Designing a minibinder for a bacterial 3 beta-hydroxysteroid dehydrogenase

Target, from Pseudomonadota: MTNTQDNARSILVIGATGPTGIEICKQALAAGMKVRVLVRTPSRLPADLSSRLEVMQGDVLNSDAMIAATRGMDAVVSALGTPLQRTPVTLLSRGTQNIMQAMGQTGVSRLLCITGMGAGDSRGHGGFLYDRVILPLLLGQIYIDKDRQEQLVRASNLDWTLIRPAFLTNGVKTGQYRCIGQFEKHDRMGKISRADVAHFVVQELQRGEYLRQVANLSY

Starting binder, 90 residues: QDKEELFEWILEVLAAAFKAFKEELKSDGPGGSELFKEMEEIFEKFIEKLMKLFDDDDDDEFDEEYMQFELFEFFDDLEDLFESYEEEEY

The predicted pose of the binder on its target:
């Protein structure tokens, strides 16, 4: 294990029971990475996937659990999500704060944090229905918290990447999508499969091309 | 937890989506009647699915994740319809 060219990476995935997290775990394993997860309910992981992961039971909101899960990892990937709700959401920002604190205490500096189209300067670039109806009426509380999440990450000294996927679908992995940096007035993000979001995540873990940058992902 | 509140909220969002789509079609003129019919068919298909999803008397077996999947598939269908209309207009 002393070859300096190609050490196996060990990553921690938060939100691994969600559909995007599952895809990230699958593709990271296929790329030869060691994958640890911190999940509240291990039985929600697909059994064939669970047997290939280092599964730790715990809650992202528990600081001791986060520290234990983060120790020894090369990177943390957050696919943290929350149910639809009309009431205020704080899980994404509070969970991210705990992730970042654990990273600081354990000396892990690489964070890939998935937020979404509508956060930050991607707002207004989701197209007709998304911008006028879906975001304001259905996703409003979630996106208030995603903005807080992004503010916390941007203010940190971590080697972070903020990932804003377009409207998520369950399509196949294609490896063919746009990574949009700066939006022009009429630029629109459409949709992207969770498999292609995972493709970007695994590629970025290997390449480090978006250090302290935002990647807006869309077909 | 609040299955009835979720149902009412989704109906509010559907009404807003219908209104937004209707307002946009008026600004685009006469080509909108065929588009409006296609939009209505997408709404009708989803409303039938929604009624089945919420008509189950067993609240403990209500599959909110499947409901969210169907809801976002519906939005994807509407957005695709609108995008196809926009492409033909340009």
């Amino acid at each position: 294990m002393t070859n300096t060219q190609d050490n196996a990476r060990s990553i921690l995935v938060i939100g691994a029971t969600g559909p995007t997290g599952i895809e990230i775990c699958k593709q990271a394993l296929a790329a030869g990475m060691k994958v640890r997860v911190l999940v509240r309910t291990p039985s929600r992981l697909p059994a064939d996937l669970s047997s290939r992961l280092e599964v730790m039971q715990g809650d992202v909101l528990n600081s001791d659990a986060m520290i234990a899960a983060t120790r020894g990892m090369d990177a943390v990937v957050s696919a943290l999500g929350t149910p639809l709700q009309r009431t205020p959401v704080t899980l994404l920002s509070r969970g991210t704060q705990n992730i970042m604190q654990a990273m600081g205490q354990t000396g892990v500096s690489r964070l890939l944090c998935i937020t979404g189209m509508g956060a930050g300067d991607s707002r207004g670039h989701g197209g007709f229905l998304y911008d006028r109806v879906i975001l304001p009426l259905l996703l409003g509380q979630i996106y208030i918290d995603k903005d807080r999440q992004e503010q916390l990450v941007r203010a940190s000294n971590l080697d972070w990447t903020l990932i804003r996927p377009a409207f998520l679908t369950n399509g196949v992995k294609t490896g063919q999508y746009r990574c949009i940096g700066q939006f022009e007035k009429h630029d629109r993000m459409g949709k992207i499969s969770r498999a292609d979001v995972a493709h970007f995540v695994v590629q970025e873990l290997q390449r480090g091309e978006y250090l302290r940058q935002v990647a807006n992902l869309s077909y | 937890q609040d299955k009835e509140e979720l149902f009412e909220w989704i109906l509010e969002v559907l009404a807003a989506a219908f209104k937004a789509f209707k307002e946009e079609l008026k600004s685009d003129g006469p080509g909108g009647s065929e588009l409006f019919k296609e939009m209505e068919e997408i709404f009708e298909k989803f409303i039938e699915k929604l009624m089945k999803l919420f008509d189950d008397d067993d609240d403990d077996e209500f599959d909110e994740e499947y409901m969210q999947f169907e809801l976002f598939e519906f939005f994807d269908d509407l957005e695709d319809l609108f995008e196809s209309y926009e492409e033909e207009e340009y």

The binder's first and third helices face a hydrophobic stretch of the target, including Leu84, Phe128, Leu129, Ile134, Leu137, Leu138 and Phe167, bordered by arginines and a lysine. All structures and effects here are predictions, untested by experiment. Each variant makes substitutions in the parent sequence, the best binder so far, and is compared with it.

Q: In helix 3, Glu64 grazes target Pro83 and Leu84, and Phe75 packs against target Ile134 and Leu138. Is there any predicted binding penalty from glutamate 64 to arginine with phenylalanine 75 to tyrosine?

A: Yes, a large one, and no reliable complex emerges. The charge reversal or a hydroxyl among hydrophobic side chains could be responsible.

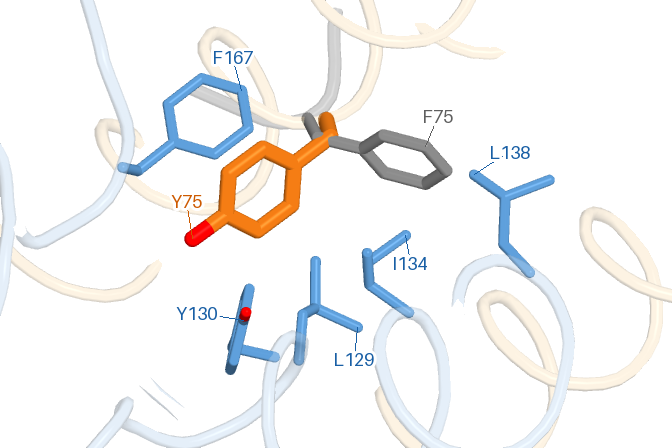
Phenylalanine 75 to tyrosine near target Ile134, Leu138 and Phe167, with the old side chain gray, the new orange and the target blue. The close-ups each come from a single predicted structure, whose polar contacts are dashed; a bond that most other predictions lack is treated as absent in the text.

Q: Asp58, in a binder loop, makes no lasting target contact. Is the aspartate 58 to threonine variant predicted to bind more strongly?

A: No, far more weakly, with its placement uncertain. Contacts do not explain this; perhaps aspartate supports the loop's shape.

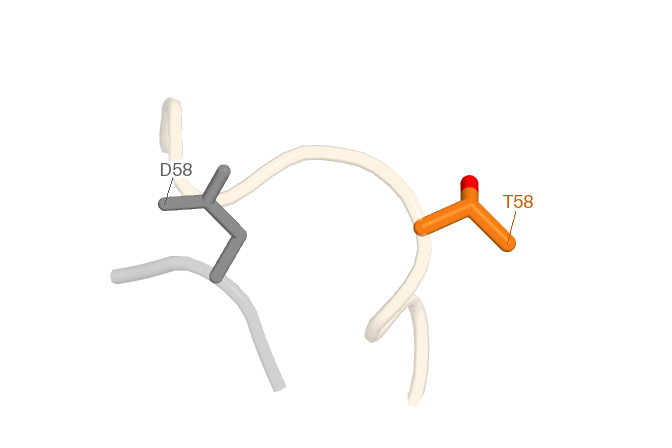
Aspartate 58 to threonine, overlaid on the parent's pose, with no target residue nearby.

Q: Val13 in helix 1 rests on target Leu137 and Leu138, while Asp76 in helix 3 forms a salt bridge with target Lys191. What happens to predicted affinity with valine 13 to tryptophan and aspartate 76 to valine?

A: It falls sharply, leaving no dependable pose. Tryptophan may be too bulky here, though the two effects cannot be separated.

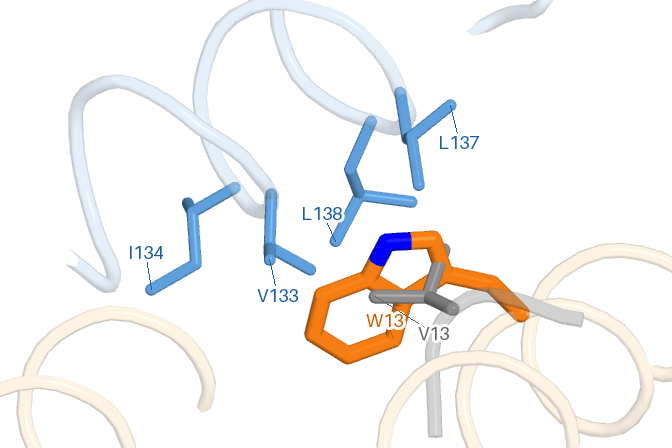
Valine 13 to tryptophan beside target Leu137 and Leu138.

Q: Ala16 in helix 1 brushes target Val133 and Leu137, and Leu78 in helix 3 packs against target Leu129. Does modelled binding rise after alanine 16 to arginine and leucine 78 to glutamate?

A: No, it drops steeply, and docking becomes uncertain. Both put charges against hydrophobic surface, which is probably costly.

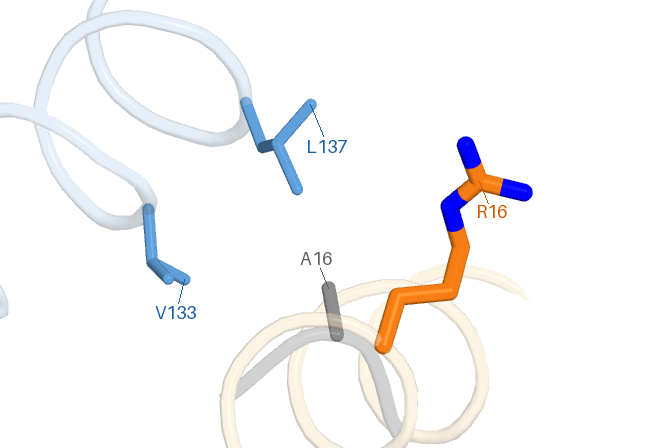
Alanine 16 to arginine, overlaid on the parent's pose, near target Val133 and Leu137.

Q: Ile47 in helix 2 has no steady target contact, while Phe72 in helix 3 meets target Leu84, Leu138 and Phe167. Is the predicted effect of isoleucine 47 to methionine with phenylalanine 72 to methionine positive, negative or null?

A: Negative. Met72 keeps target Phe167 but trades the two leucines for Ile134 and Leu139, while binder Glu64 and Glu65 gain contacts with target prolines. A flexible chain may fill the space less well than a ring, though Met47, still off the interface, could contribute.

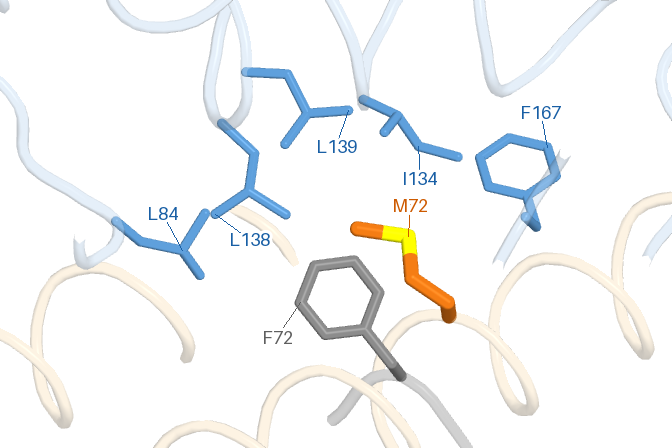
Phenylalanine 72 to methionine among target Leu84, Ile134, Leu138, Leu139 and Phe167.

Q: In helix 1, Trp9 lies against target Leu84, Gln85, Arg86 and Leu138 and hydrogen-bonds to the Leu137 backbone; Ala20 skims target Phe128 and Val133. Does tryptophan 9 to leucine with alanine 20 to tryptophan improve predicted binding?

A: No, it makes it much worse, with no trustworthy pose. Leucine lacks the broad ring and its hydrogen-bond donor, and Trp20 may crowd the interface.

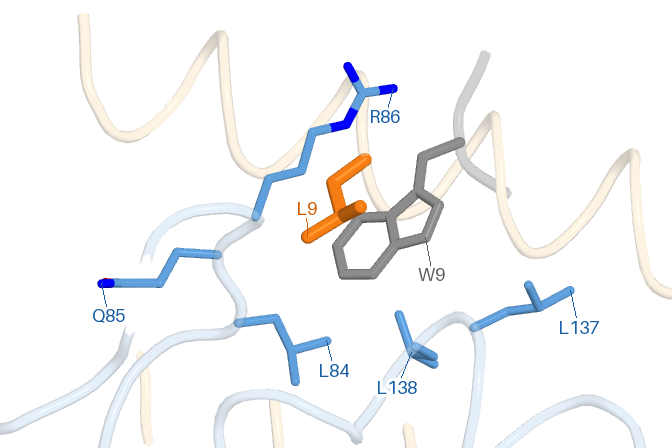
Tryptophan 9 to leucine near target Leu84, Arg86, Leu137 and Leu138.

Q: Glu24 in helix 1 and Phe82 in helix 3 both touch target Phe128, and Glu24 pairs with target Arg132. Is any binding penalty expected from glutamate 24 to isoleucine with phenylalanine 82 to leucine?

A: Yes, a heavy one, and the binder finds no clear position. Losing the charge pair, the aromatic contact or both could explain it.

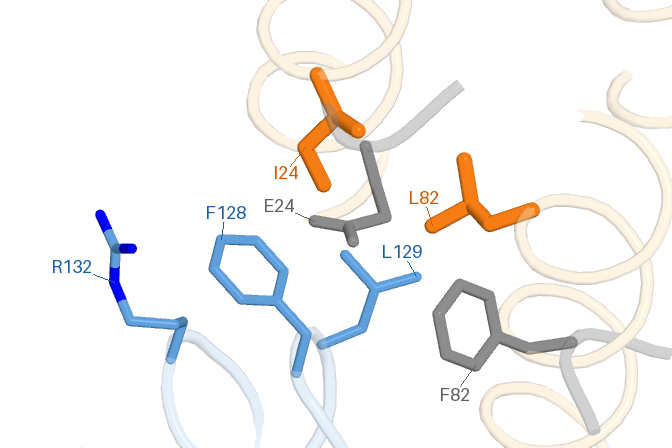
Glutamate 24 to isoleucine and phenylalanine 82 to leucine near target Phe128 and Arg132.

Q: Binder Asp76 pairs with target Lys191. Is the aspartate 76 to glycine variant a stronger binder in the model?

A: Yes, and it becomes the parent sequence. Gly76 only grazes target Phe167 and Lys191; binder Phe75 gains target Phe167, while Leu71 loosens from target Leu138. Removing the side chain may let the helix settle differently, as the earlier valine might not.

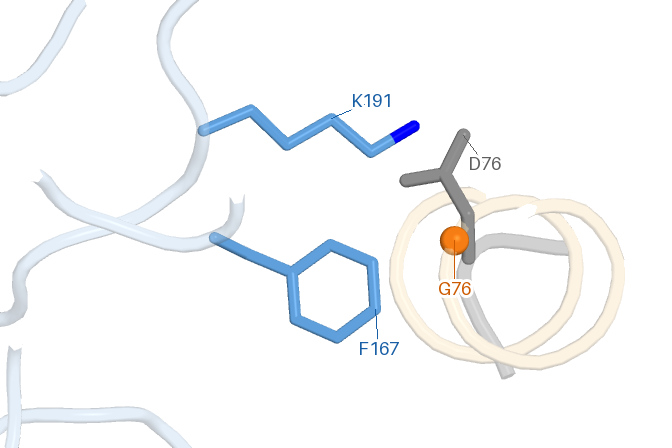
Aspartate 76 to glycine near target Phe167 and Lys191.

Q: Neither Lys45 in helix 2 nor Glu83 in helix 3 holds a target contact. What happens to computed affinity with lysine 45 to glutamate and glutamate 83 to aspartate?

A: It rises, and both carry forward. Asp83 and binder Glu79 now form salt bridges with target Arg188. The shorter acid may position its charge better, although Glu45, still without contact, could also help.

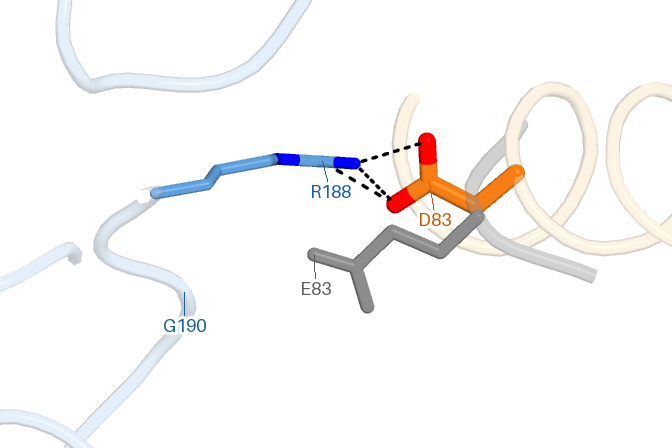
Glutamate 83 to aspartate near target Arg188.

Q: Leu71 in helix 3 lightly touches target Leu84 and Leu138. Does predicted binding rise after leucine 71 to threonine?

A: No, it falls a long way. Thr71 has no steady target contact, and binder Glu79 loses target Arg188. A small, polar, beta-branched residue may weaken the helix and its packing.

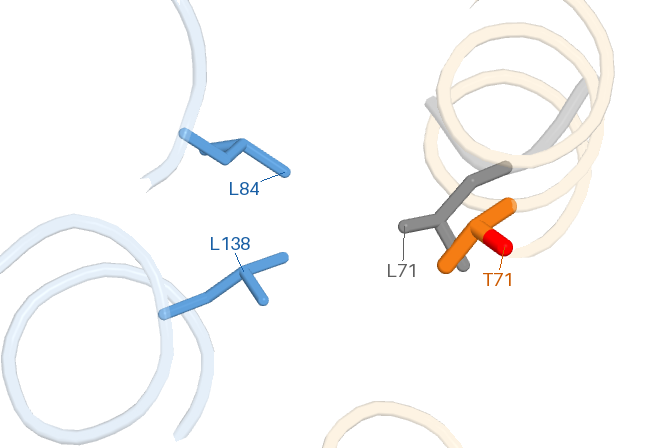
Leucine 71 to threonine near target Leu84 and Leu138.

Q: Met67 and Glu86, in helix 3, have no stable target contacts in the current parent sequence. Which way does modelled affinity move with methionine 67 to glutamine and glutamate 86 to methionine?

A: Strongly downward. Neither new residue engages the target, yet binder Phe72 loses target Leu84 and Leu138, and Phe75 loses target Phe167. New contacts with target Arg44, Thr82 and Arg194 suggest that the helix shifts at the expense of its central packing.

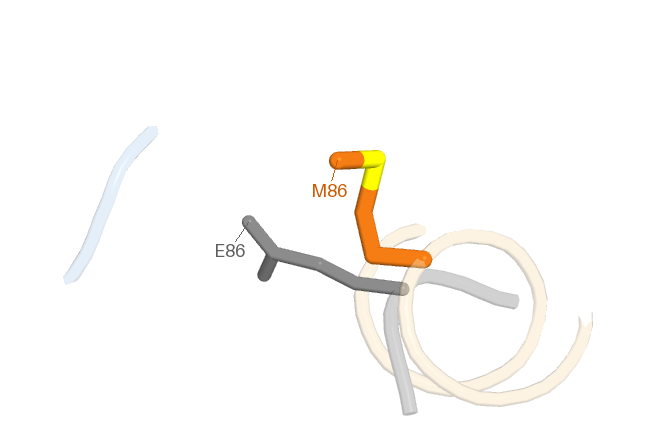
Glutamate 86 to methionine, with no target residue nearby.

Q: In helix 3, Gln68 packs against target Leu84, while the binder's Ser84 makes no steady contact. Does glutamine 68 to alanine with serine 84 to asparagine improve computed binding?

A: Yes, and both join the parent sequence. Ala68 just brushes target Leu84, Asn84 stays off the interface, and binder Phe75 loses target Phe167. Contacts do not explain the gain; alanine's preference for helices might contribute.

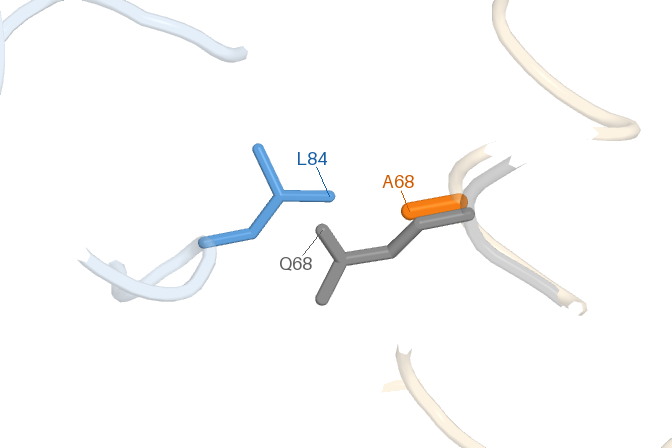
Glutamine 68 to alanine beside target Leu84.

Q: Gly29, in a loop, has no regular target contact, and Leu71 grazes target Leu84 and Leu138. Is there a predicted penalty from glycine 29 to methionine with leucine 71 to threonine?

A: Yes, a large one. Neither new residue holds the target, though binder Glu24 regains its salt bridge to target Arg132. Thr71 was costly alone, so it is the likelier cause.

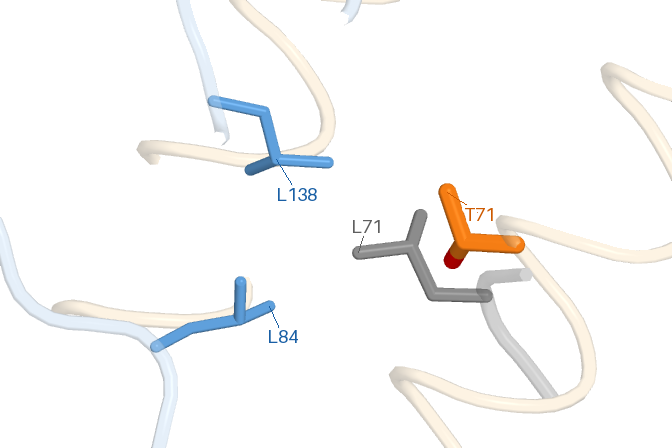
Leucine 71 to threonine beside target Leu84 and Leu138.

Q: Gln1, at the binder's tip, hydrogen-bonds to the backbone of target Leu84. Is the glutamine 1 to methionine variant expected to bind more strongly?

A: No, about as well, so the parent sequence stays. Met1 lies against target Gln85 and Arg86, perhaps offsetting the lost hydrogen bond.

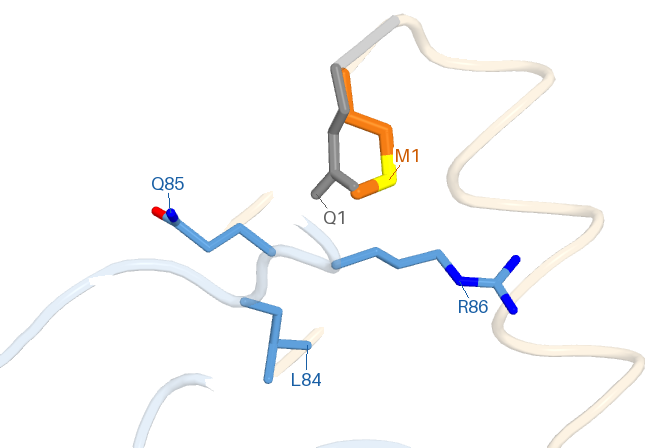
Glutamine 1 to methionine near target Leu84, Gln85 and Arg86.

Q: Binder Glu64 skims target Pro83 and Leu84. What happens to predicted affinity with glutamate 64 to lysine?

A: It falls. Lys64 makes no lasting contact, and binder Gln1 loses its hydrogen bond to target Leu84. Positive charge may suit this arginine-bordered site poorly, consistent with the earlier Arg64 variant.

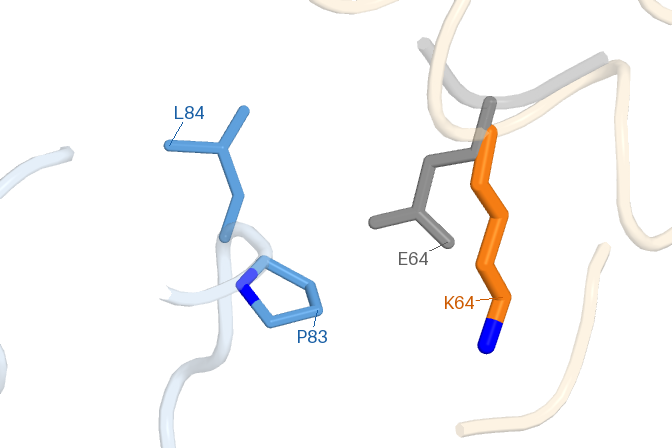
Glutamate 64 to lysine near target Pro83 and Leu84.

Q: Binder Phe72 now nestles among target Leu84, Leu138, Leu139 and Phe167. Does modelled binding rise after phenylalanine 72 to asparagine?

A: No, it drops sharply, with no convincing pose. A small polar amide probably leaves this hydrophobic pocket unfilled.

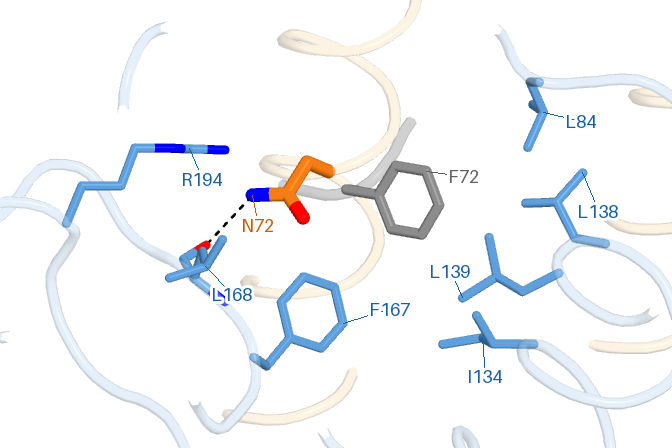
Phenylalanine 72 to asparagine among target Leu84, Leu138, Leu139 and Phe167.

Q: Glu12 in helix 1 pairs with target Arg86. Glu79 in helix 3 touches target Gly127 and Leu129 and hydrogen-bonds to the backbone of target Phe128, Leu129 and Tyr130. Is the predicted effect of glutamate 12 to tryptophan with glutamate 79 to serine positive, negative or null?

A: Strongly negative, with no reliable placement. Tryptophan cannot form the salt bridge, and serine is probably too short to reach that backbone; either loss could matter.

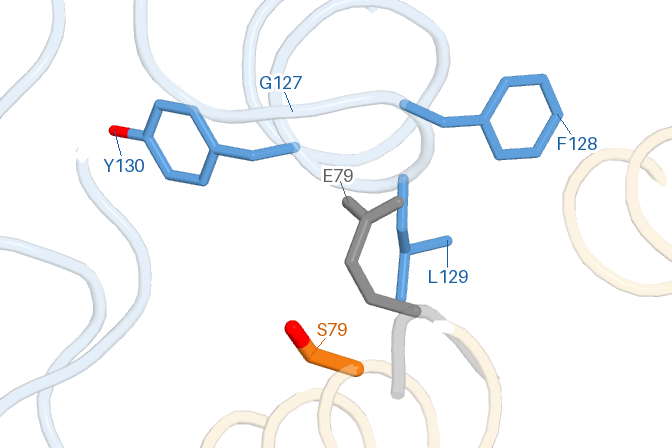
Glutamate 79 to serine near target Gly127, Phe128, Leu129 and Tyr130.

The best design carries Glu45, Ala68, Gly76, Asp83 and Asn84. It is predicted to bind far better than the start, through a confidently modelled interface.

Final binder: QDKEELFEWILEVLAAAFKAFKEELKSDGPGGSELFKEMEEIFEEFIEKLMKLFDDDDDDEFDEEYMAFELFEFFGDLEDLFDNYEEEEY

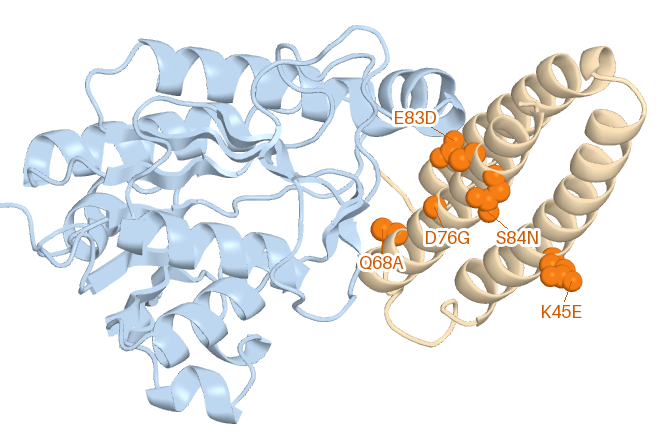
The final complex, with the target pale blue, the binder pale orange and the substituted side chains as orange spheres.

Against this target, the predictions favor a hydrophobic center with acidic edges. The center uses binder Trp9 and Val13 near target Leu137 and Leu138, Phe72 and Phe75 around target Leu138, and Leu78 and Phe82 on target Leu129 and Phe128. Binder Glu12, Glu65, Asp80 and Asp83 pair with target Arg86, Arg44, Lys191 and Arg188 respectively, while Glu79 grips the target backbone at residues 128 to 130.

Single substitutions give the clearest guidance: the models prefer phenylalanine at binder position 72, leucine at 71, glycine at 76 and aspartate at 58, and tolerate methionine at 1. They disfavor small polar residues at 71 and 72 and positive charge at 64. Paired substitutions suggest, less firmly, keeping alanine at 68 and avoiding added bulk or charge at 13, 16, 20 and 78.